Side-chain swaps in a nanobody against a bacterial DUF1667 domain-containing protein

Target, DUF1667 domain-containing protein: MKILTCIVCPVGCKIKIDEDGNIQGARCDRGVGFVKRELLSSERILTTTVKIEGGIVRVIPVKSSRPVSKNKLRDIVKRISNISVPAPINRGDVVYEDNDVKLVATRSVPEREDV

Starting nanobody (VHH), numbered sequentially along the chain: QVQLVESGGGSVQAGGSLRLSCAASGSTSSISYMGWYRQAPGKQRELVAAIFSDGSAFYADFVKGRFTISRDNAKNTVYLQMNSLKPEDTAVYYCKANVSVEGRPYYREHYWGQGTQVTVSS

Computed backbone of the complex, before any changes:
């Protein structure tokens, strides 16, 4: 359950959002629009880098396959800061996946020479 | 399992051309990356060019537009067209393939060819 105060007009409606995304308490179309914009702004595509082993570069750019909750971004970044993936990587490869996020490579990286 | 056989090496004068071939056999549908590497005597093996599953290519800086990597999917063969050859290009050229494994998206099996000698005379 999330509660927002609408700032569109002086009334200041308390608008409730349940876990299924149902909106209650909006008194006008502008209040509904406000809540929809806040819901959209609560998630974003995560773009970052992941360490790569044995590639011609040390990091590979990645993005989340779906928008991720903004309040989870710090924890996700912390979890991936210590991982490393082996080259070569093809664009589109899943580089990391957990219950919160699936990260895919946004470019290809060739493998450096091997021993 | 994948087996790689290089061919097309030989001796050529500086400024000449050679076309290397790397024929893959076995379980080739899972190959996700192929690269050409070279090793001159007393030097470390180095990447020359690579081709990815989407057909895009990478070239080392020393190639400077002289080499072109390409793939014939029907023959499971990767080529390295080498033009404007220099004595510095003298080396054994190796083909490498990385194979994706179903159910393990972060893992690759690695296969090397036996190598083909390229010698460029002044």
């Amino acid at each position: 359950m999330k509660i927002l105060t609408c700032i569109v007009c002086p009334v200041g409606c308390k608008i409730k959002i349940d876990e299924d995304g149902n909106i209650q308490g909006a008194r006008c179309d502008r209040g509904v629009g406000f809540v929809k914009r806040e819901l959209l702004s609560s998630e974003r595509i995560l773009t970052t880098t992941v360490k790569i082993e044995g590639g011609i570069v040390r990091v590979i750019p990645v993005k989340s396959s779906r928008p991720v909750s903004k309040n989870k971004l710090r924890d996700i970044v912390k979890r991936i800061s210590n991982i490393s993936v082996p080259a070569p990587i093809n664009r589109g490869d899943v580089v990391y996946e957990d219950n919160d996020v699936k990260l895919v490579a946004t470019r290809s990286v060739p493998e450096r020479e091997d021993v | 399992q994948v087996q790689l056989v290089e061919s097309g090496g030989g001796s050529v004068q500086a400024g000449g051309s050679l076309r290397l071939s790397c024929a893959a056999s076995g379980s080739t549908s899972s190959i996700s990356y192929m690269g050409w590497y070279r090793q001159a005597p007393g030097k470390q093996r180095e990447l020359v060019a690579a081709i990815f599953s989407d057909g895009s290519a990478f070239y080392a800086d020393f190639v400077k537009g002289r080499f072109t990597i390409s793939r014939d999917n029907a023959k499971n063969t990767v080529y390295l067209q080498m033009n404007s050859l220099k004595p510095e290009d003298t080396a054994v050229y190796y083909c490498k393939a990385n194979v994706s494994v179903e159910g393990r998206p972060y893992y690759r099996e690695h296969y090397w060819g036996q190598g083909t000698q390229v010698t460029v005379s002044s």

Every structure and every effect on binding described here was predicted by computer, and none was measured.

Design 1. The nanobody swaps S32→N in CDR1 and F58→A in CDR2 gave a poorer predicted binder than the starting sequence, which remained the reference. In the reference, the backbone of S32 hydrogen-bonded to target N90, and the ring of F58 lay against target I56 and P110. The variant could not be placed reliably on the target. Alanine would leave most of that nonpolar patch uncovered, a plausible cost, although the two swaps could not be separated.

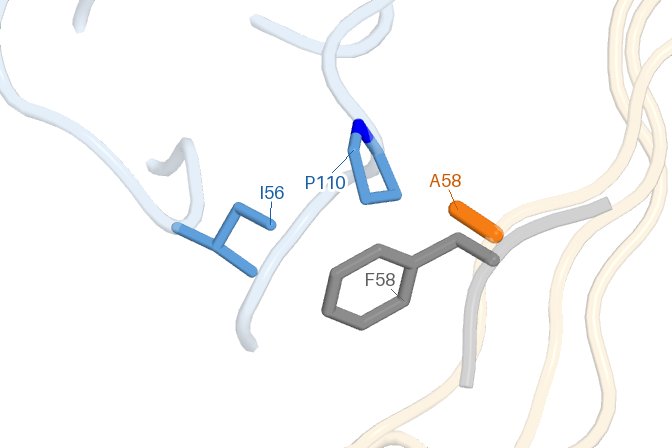
F58→A beside target I56 and P110, with the old side chain in gray, the new one in orange and the target's residues in blue. In every panel, a dashed line is a polar contact in that particular model; the text goes by what most predictions agree on, which may be fewer bonds.

Design 2. H110→R in CDR3 was predicted to stabilize the complex, and this design became the reference. The histidine had only grazed target E111. The arginine formed a salt bridge with E111 and rested against both that residue and target V115, while nanobody Y106 gained contact with target P86. A long, positively charged side chain probably suited this acidic stretch of the target better than a short, mostly neutral one.

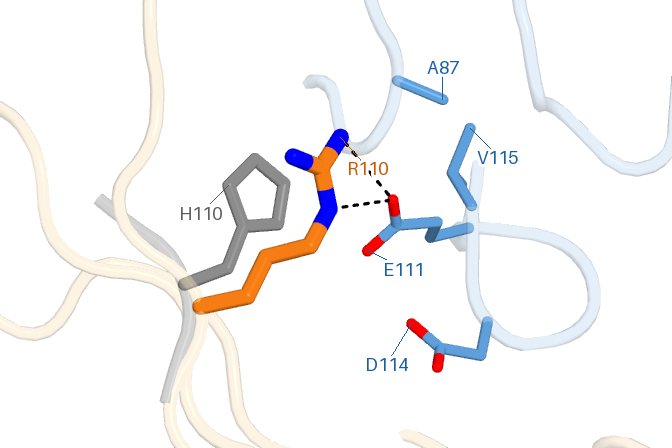
H110→R with target A87, E111, D114 and V115.

Design 3. With S32→D and F52→T, predicted affinity was far lower, and design 2 remained the reference. F52 in CDR2 had packed against target N90, S108, V109 and P110, bridging two separate stretches of the target chain. No dependable binding mode emerged for the variant. Threonine seemed too small to cover that surface, though the new negative charge at position 32, near target N90, may also have contributed.

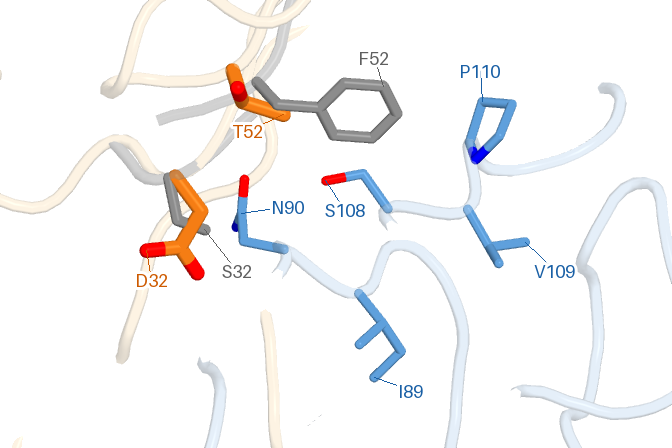
F52→T and S32→D laid onto the reference pose, with target I89, N90, S108, V109 and P110.

Design 4. The pair Y33→K and F52→R was predicted to be strongly deleterious and was dropped. Y33 in CDR1 had lain against target P88, P110 and E111 and hydrogen-bonded to the backbone of E111. The variant's position on the target was uncertain, so no new contacts could be read. Flat aromatic rings generally pack well on prolines, and replacing both with flexible, charged chains probably removed much of that fit.

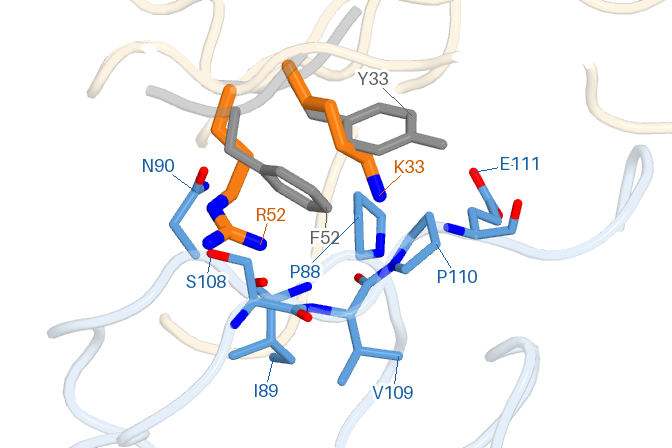
Y33→K and F52→R laid onto the reference pose, with target P88, N90, S108, V109, P110 and E111.

Design 5. Combining F58→N with Y106→G in CDR3 was predicted to destabilize the complex, leaving the reference unchanged. N58 still touched target P110 and made a hydrogen bond to the backbone of target S108, but it lost target I56. G106 gave up the tyrosine's packing on target V85, P86 and V95 and its hydrogen bond to the V95 backbone. Nanobody R45, L47 and A50 picked up target E113, I56 and P110, respectively. However, F52 lost target V109 and P110, and S32 lost its bond to target N90. This suggested a shifted interface, though neither swap could be singled out as the cause.

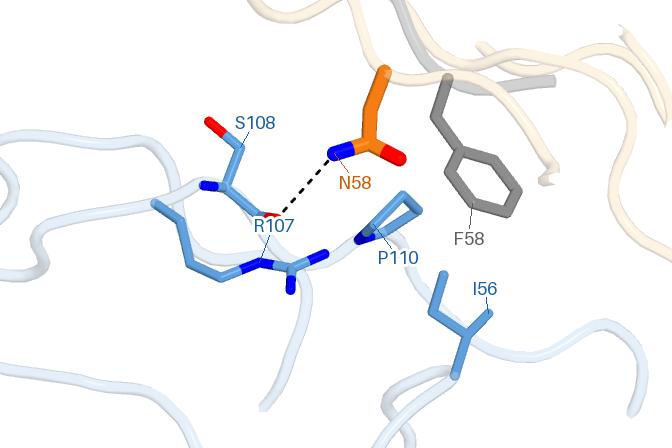
F58→N with target I56, R107, S108 and P110.

Design 6. S32→T together with P105→S in CDR3 made a better predicted binder, and both swaps were carried into the new reference. T32 kept the backbone hydrogen bond to target N90. P105 had made no lasting contact, whereas S105 hydrogen-bonded to the backbone of target V94. That bond was one possible source of the gain, but the branched threonine might also have steadied CDR1.

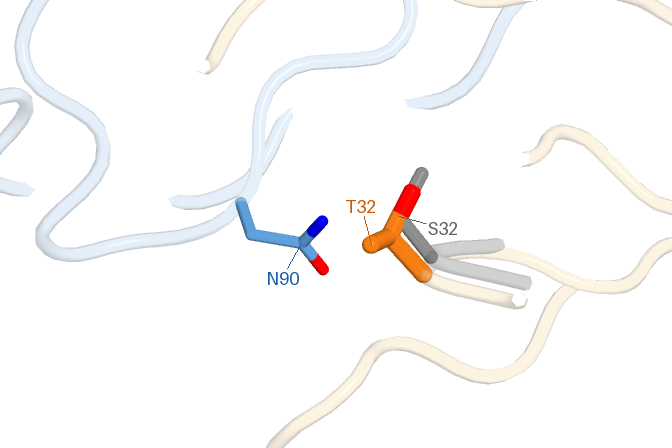
S32→T next to target N90.

Design 7. Predicted affinity was much lower after the single swap F52→L, so design 6 stayed the reference. With leucine in place of the ring that had covered target N90, S108, V109 and P110, the nanobody no longer docked convincingly. Since leucine is also hydrophobic, the site apparently needed the size and flat shape of phenylalanine as well as its nonpolar character.

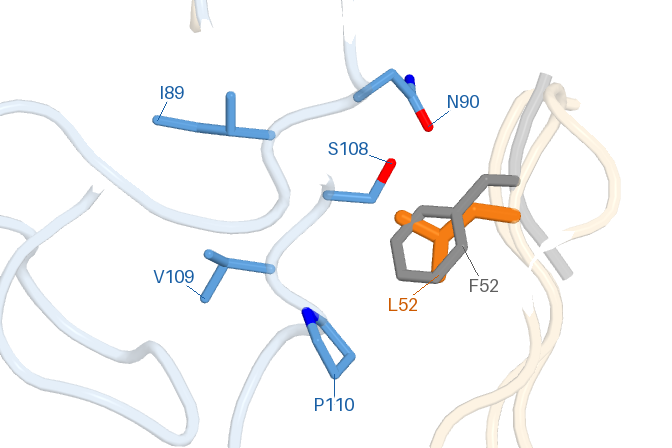
F52→L with target I89, N90, S108, V109 and P110.

Design 8. N98→K in CDR3 was predicted to destabilize the complex severely and was not kept. N98 had packed on target P88 and hydrogen-bonded to target E111. The lysine stayed on P88, but bonded to the backbone of target A87 and did not pair with E111. Nanobody Y106 lost target V85 and P86, although D54 gained a salt bridge with target R91. A long, charged chain may have fitted poorly beside the proline and disturbed the rest of CDR3.

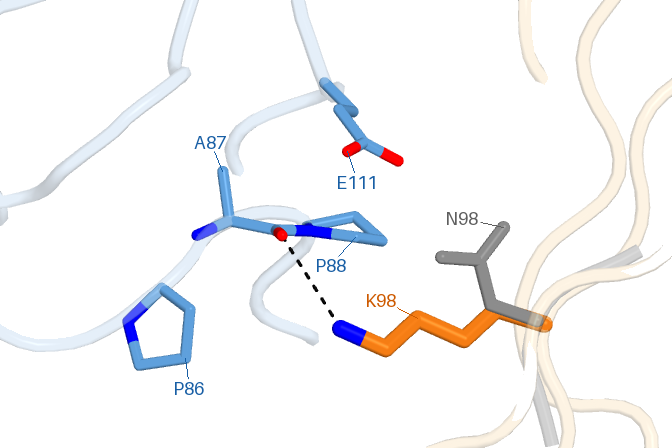
N98→K with target P86, A87, P88 and E111.

Design 9. The CDR3 swaps Y106→G and R108→Y produced a far poorer predicted binder, and the reference stood. Y106 had packed on target V85, P86 and V95. R108 had formed a salt bridge with target D93 and a hydrogen bond to the backbone of target P88. The variant had no trustworthy placement. Losing both sets of contacts at once, or fitting a rigid ring at position 108, could have been responsible.

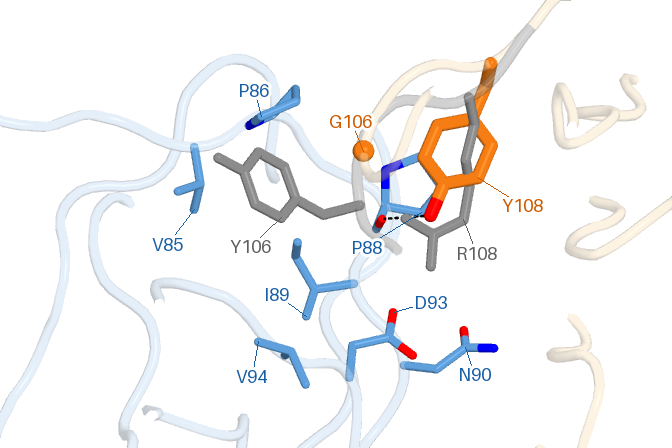
Y106→G and R108→Y with target V85, P86, P88, I89, N90, D93 and V94.

Design 10. Predicted affinity was lower with S105→N and R110→H, and neither was retained. S105 had bonded to the backbone of target V94, and in this reference R110 formed salt bridges with target E111 and D114. Neither replacement held a persistent contact, and a salt bridge gained between nanobody D54 and target R91 evidently did not compensate. The result agreed with the preference for arginine in design 2, although the swap at 105 may have shared in the loss.

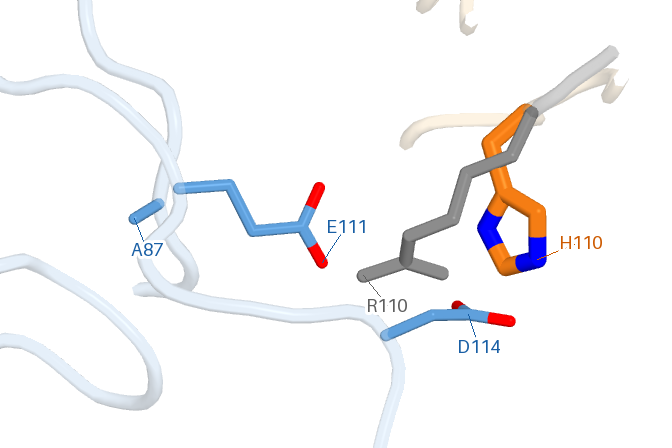
R110→H with target A87, E111 and D114.

Design 11. On its own, R110→S was predicted to be highly deleterious, and design 6 remained the reference. Serine had neither the charge nor the reach to replace the salt bridges with target E111 and D114, and the modelled complex no longer had a well-defined arrangement. With designs 2 and 10, this pointed to the arginine as an important anchor on the acidic stretch.

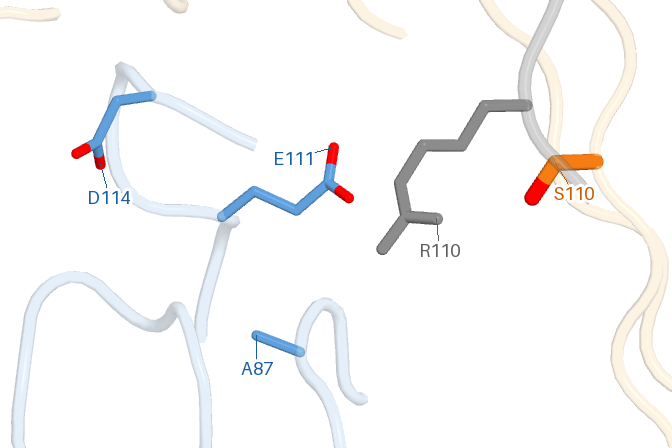
R110→S with target A87, E111 and D114.

Design 12. F52→Y gave a much poorer predicted binder and was discarded. The swap added only a hydroxyl to the ring that had sat against target N90, S108, V109 and P110, yet the nanobody could not be positioned with any certainty. One reading was that the site had no room for the extra polar group, or no partner for it, but there were no reliable contacts to confirm this.

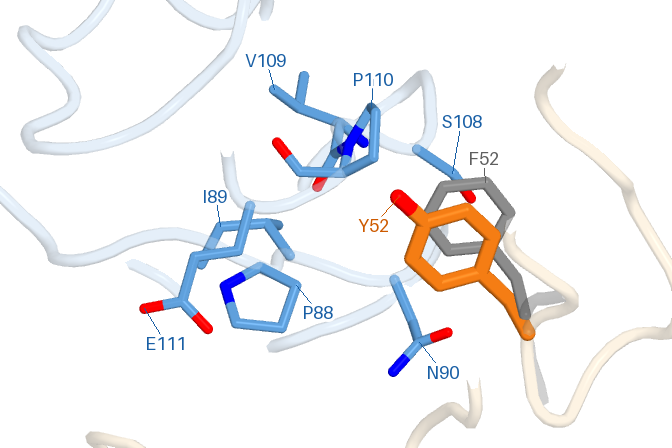
F52→Y laid onto the reference pose, with target P88, I89, N90, S108, V109, P110 and E111.

Design 13. The swap R108→L was predicted to be neutral, so the reference kept its arginine. The salt bridge with target D93 and the hydrogen bond to the backbone of target P88 gave way to nonpolar packing on P88. Elsewhere, nanobody R104 paired with target E97 and R110 bonded to the backbone of target A87, while Y106 lost target V85. These gains and losses appeared to cancel, and the bridge to D93 was apparently replaceable.

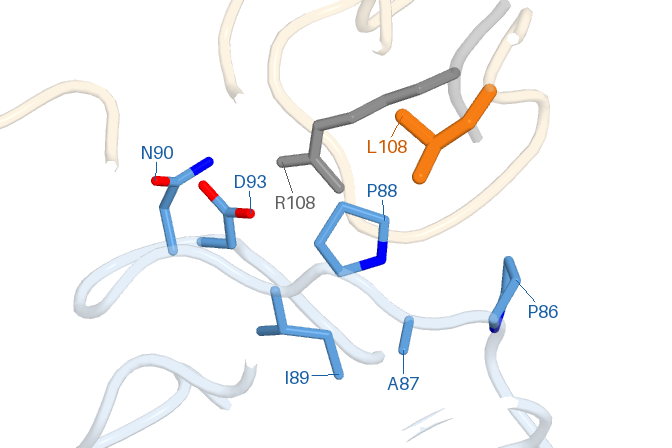
R108→L with target P86, A87, P88, I89, N90 and D93.

Design 14. F58→W and N98→V were jointly predicted to be beneficial, and this design became the reference. W58 lay on target I56 and P110 as the phenylalanine had, but with a broader ring. V98 kept the packing on target P88 and gave up the hydrogen bond to target E111, while nanobody R110 gained a bond to the backbone of target A87. Better nonpolar coverage at either position could have explained the gain. The result also suggested that losing the bond to E111 had not been the main problem in design 8.

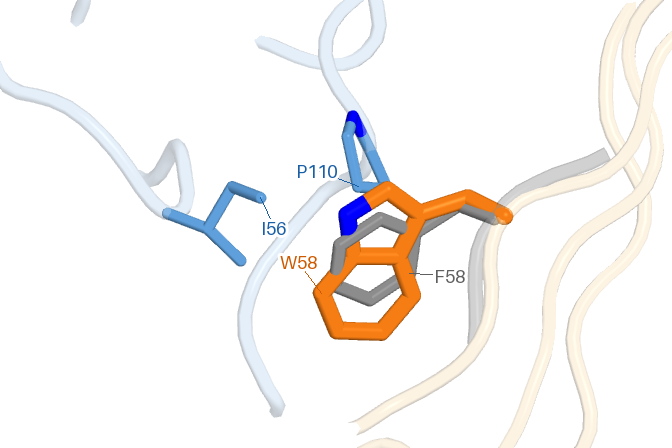
F58→W with target I56 and P110.

Design 15. Predicted affinity was essentially unchanged by T32→V and Y106→F, and design 14 stayed the reference. V32 made the same backbone hydrogen bond to target N90, which needed no side-chain hydroxyl. F106 still packed on target V85 and P86, and it traded the tyrosine's bond to the backbone of target V95 for packing on that residue. Nanobody Y33 gained contact with target E111, and R108 lost its bond to the target P88 backbone. Neither hydroxyl seemed to be essential.

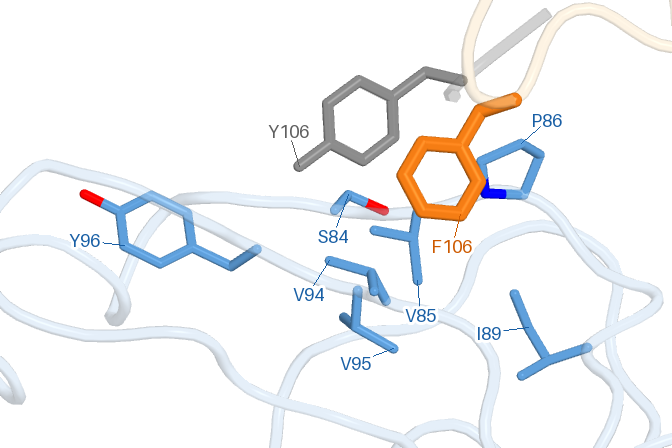
Y106→F with target S84, V85, P86, I89, V94, V95 and Y96.

Design 16. Y33→A with S53→I in CDR2 was predicted to destabilize the complex, and both were set aside. A33 still touched target P88, but lost the tyrosine's packing on target P110 and its hydrogen bond to the backbone of target E111. I53 kept the backbone bond to target N90 and replaced the serine's side-chain bond with packing. Nanobody R110 also lost its bond to target A87. Removing the ring between the two prolines looked the likelier cost, though it was not tested alone.

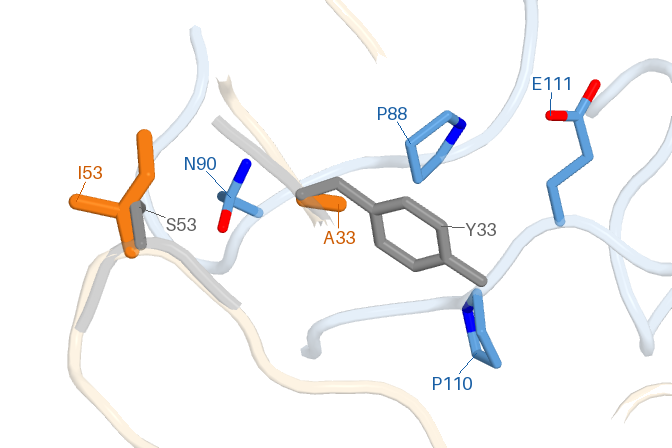
Y33→A and S53→I with target P88, N90, P110 and E111.

Design 17. A far poorer predicted binder resulted from the CDR2 swaps A50→T and F52→Q, so the reference did not change. T50, like the alanine, only brushed target P110. Q52 touched target N90 and hydrogen-bonded to target S108, but lost the packing on target V109 and P110. Neighbouring S53 also lost its hydrogen bonds to N90. Although the threonine could not be ruled out, this fitted the earlier swaps at position 52 and suggested that the ring also helped hold CDR2 against the target.

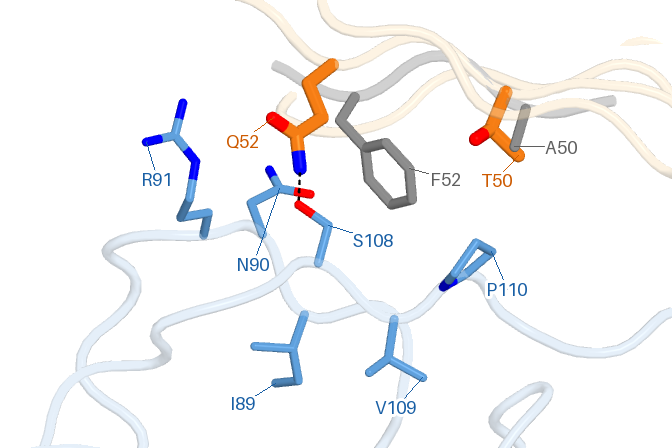
F52→Q and A50→T with target I89, N90, R91, S108, V109 and P110.

Design 18. With S105→P and Y106→G, predicted affinity was higher, and this design became the reference. S105 had no stable contact in design 14, whereas the restored proline packed on target V95. G106 only skimmed target P86, giving up the tyrosine's packing on target V85 and P86 and its bond to the V95 backbone. The contacts alone did not explain the gain. Proline followed by glycine often favors a tight turn, which may have suited the CDR3 tip here. Y106→G had also appeared in designs 5 and 9, so those losses may have come from its partner swaps or the different background.

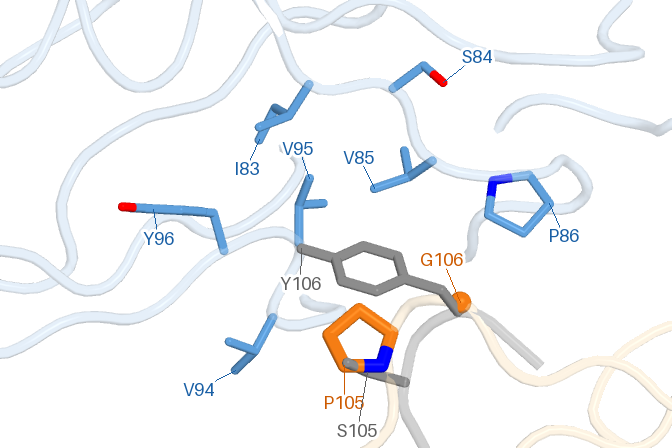
Y106→G and S105→P with target I83, S84, V85, P86, V94, V95 and Y96.

Design 19. The pair S53→L and G106→W was predicted to be neutral and was not carried forward. L53 retained the backbone hydrogen bond to target N90 but lost the serine's side-chain bond. Despite its size, W106 made only glancing contact with target S84 and P86. Unless the effects offset each other, neither side chain mattered much in this background, which also pointed toward Y33→A as the main cost in design 16.

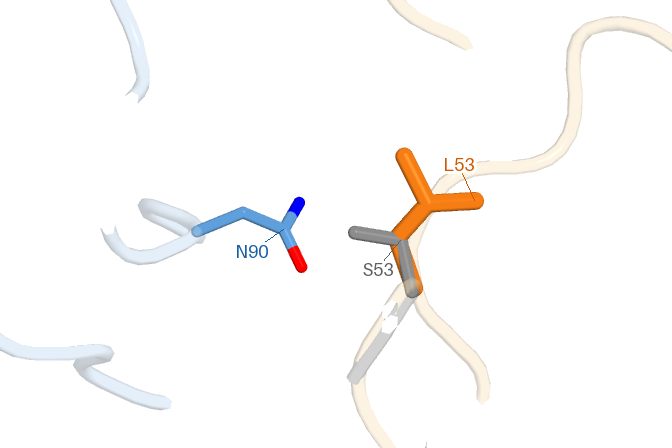
S53→L next to target N90.

Design 18 was the best overall and a far better predicted binder than the start, with a confidently modelled interface. It carried S32→T, F58→W, N98→V, Y106→G and H110→R, with position 105 back at its original proline.

Final nanobody: QVQLVESGGGSVQAGGSLRLSCAASGSTSSITYMGWYRQAPGKQRELVAAIFSDGSAWYADFVKGRFTISRDNAKNTVYLQMNSLKPEDTAVYYCKAVVSVEGRPGYRERYWGQGTQVTVSS

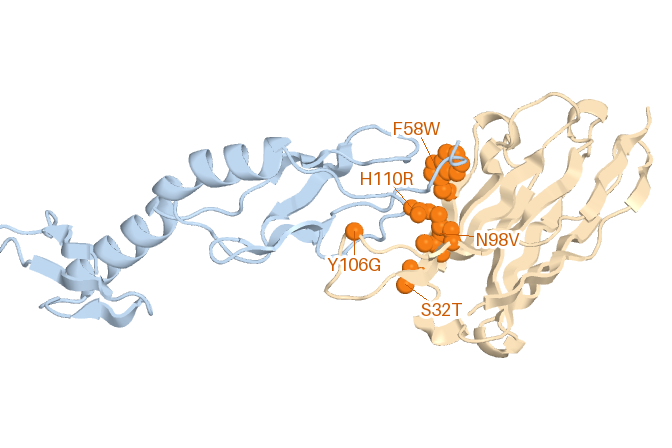
The whole final complex, with the target in pale blue, the nanobody in pale orange and the side chains that differ from the start as orange spheres.

Against this target, the predictions favored aromatic and nonpolar cover for its P88 and P110. Nanobody F52 was the least tolerant position, since every design that replaced it fared far worse, even with leucine or tyrosine alone. Y33 spanned the two prolines, and designs lacking it were poorer predicted binders. A large aromatic at 58 on target I56 and P110, together with a compact nonpolar residue at 98 on target P88, was favored as a pair. Framework L47 also rested on target P110.

The predictions also favored positive charge facing the target's acidic stretch, above all arginine at nanobody position 110, which paired with target E111 alongside K96. Unvaried residues supplied further contacts, with Y37 and R45 on target E113 and D54 paired with target R91. Positions 32 and 53 held target N90 through their backbones and appeared to accept some nonpolar side chains. Position 108 accepted leucine as well as arginine, and the CDR3 tip needed no large residue at 106 in the final background, where P105 lay on target V95. The swaps the predictions argued against most were any replacement of F52, a short residue at 110 and lysine at 98, followed less certainly by removal of the rings at 33 and 58.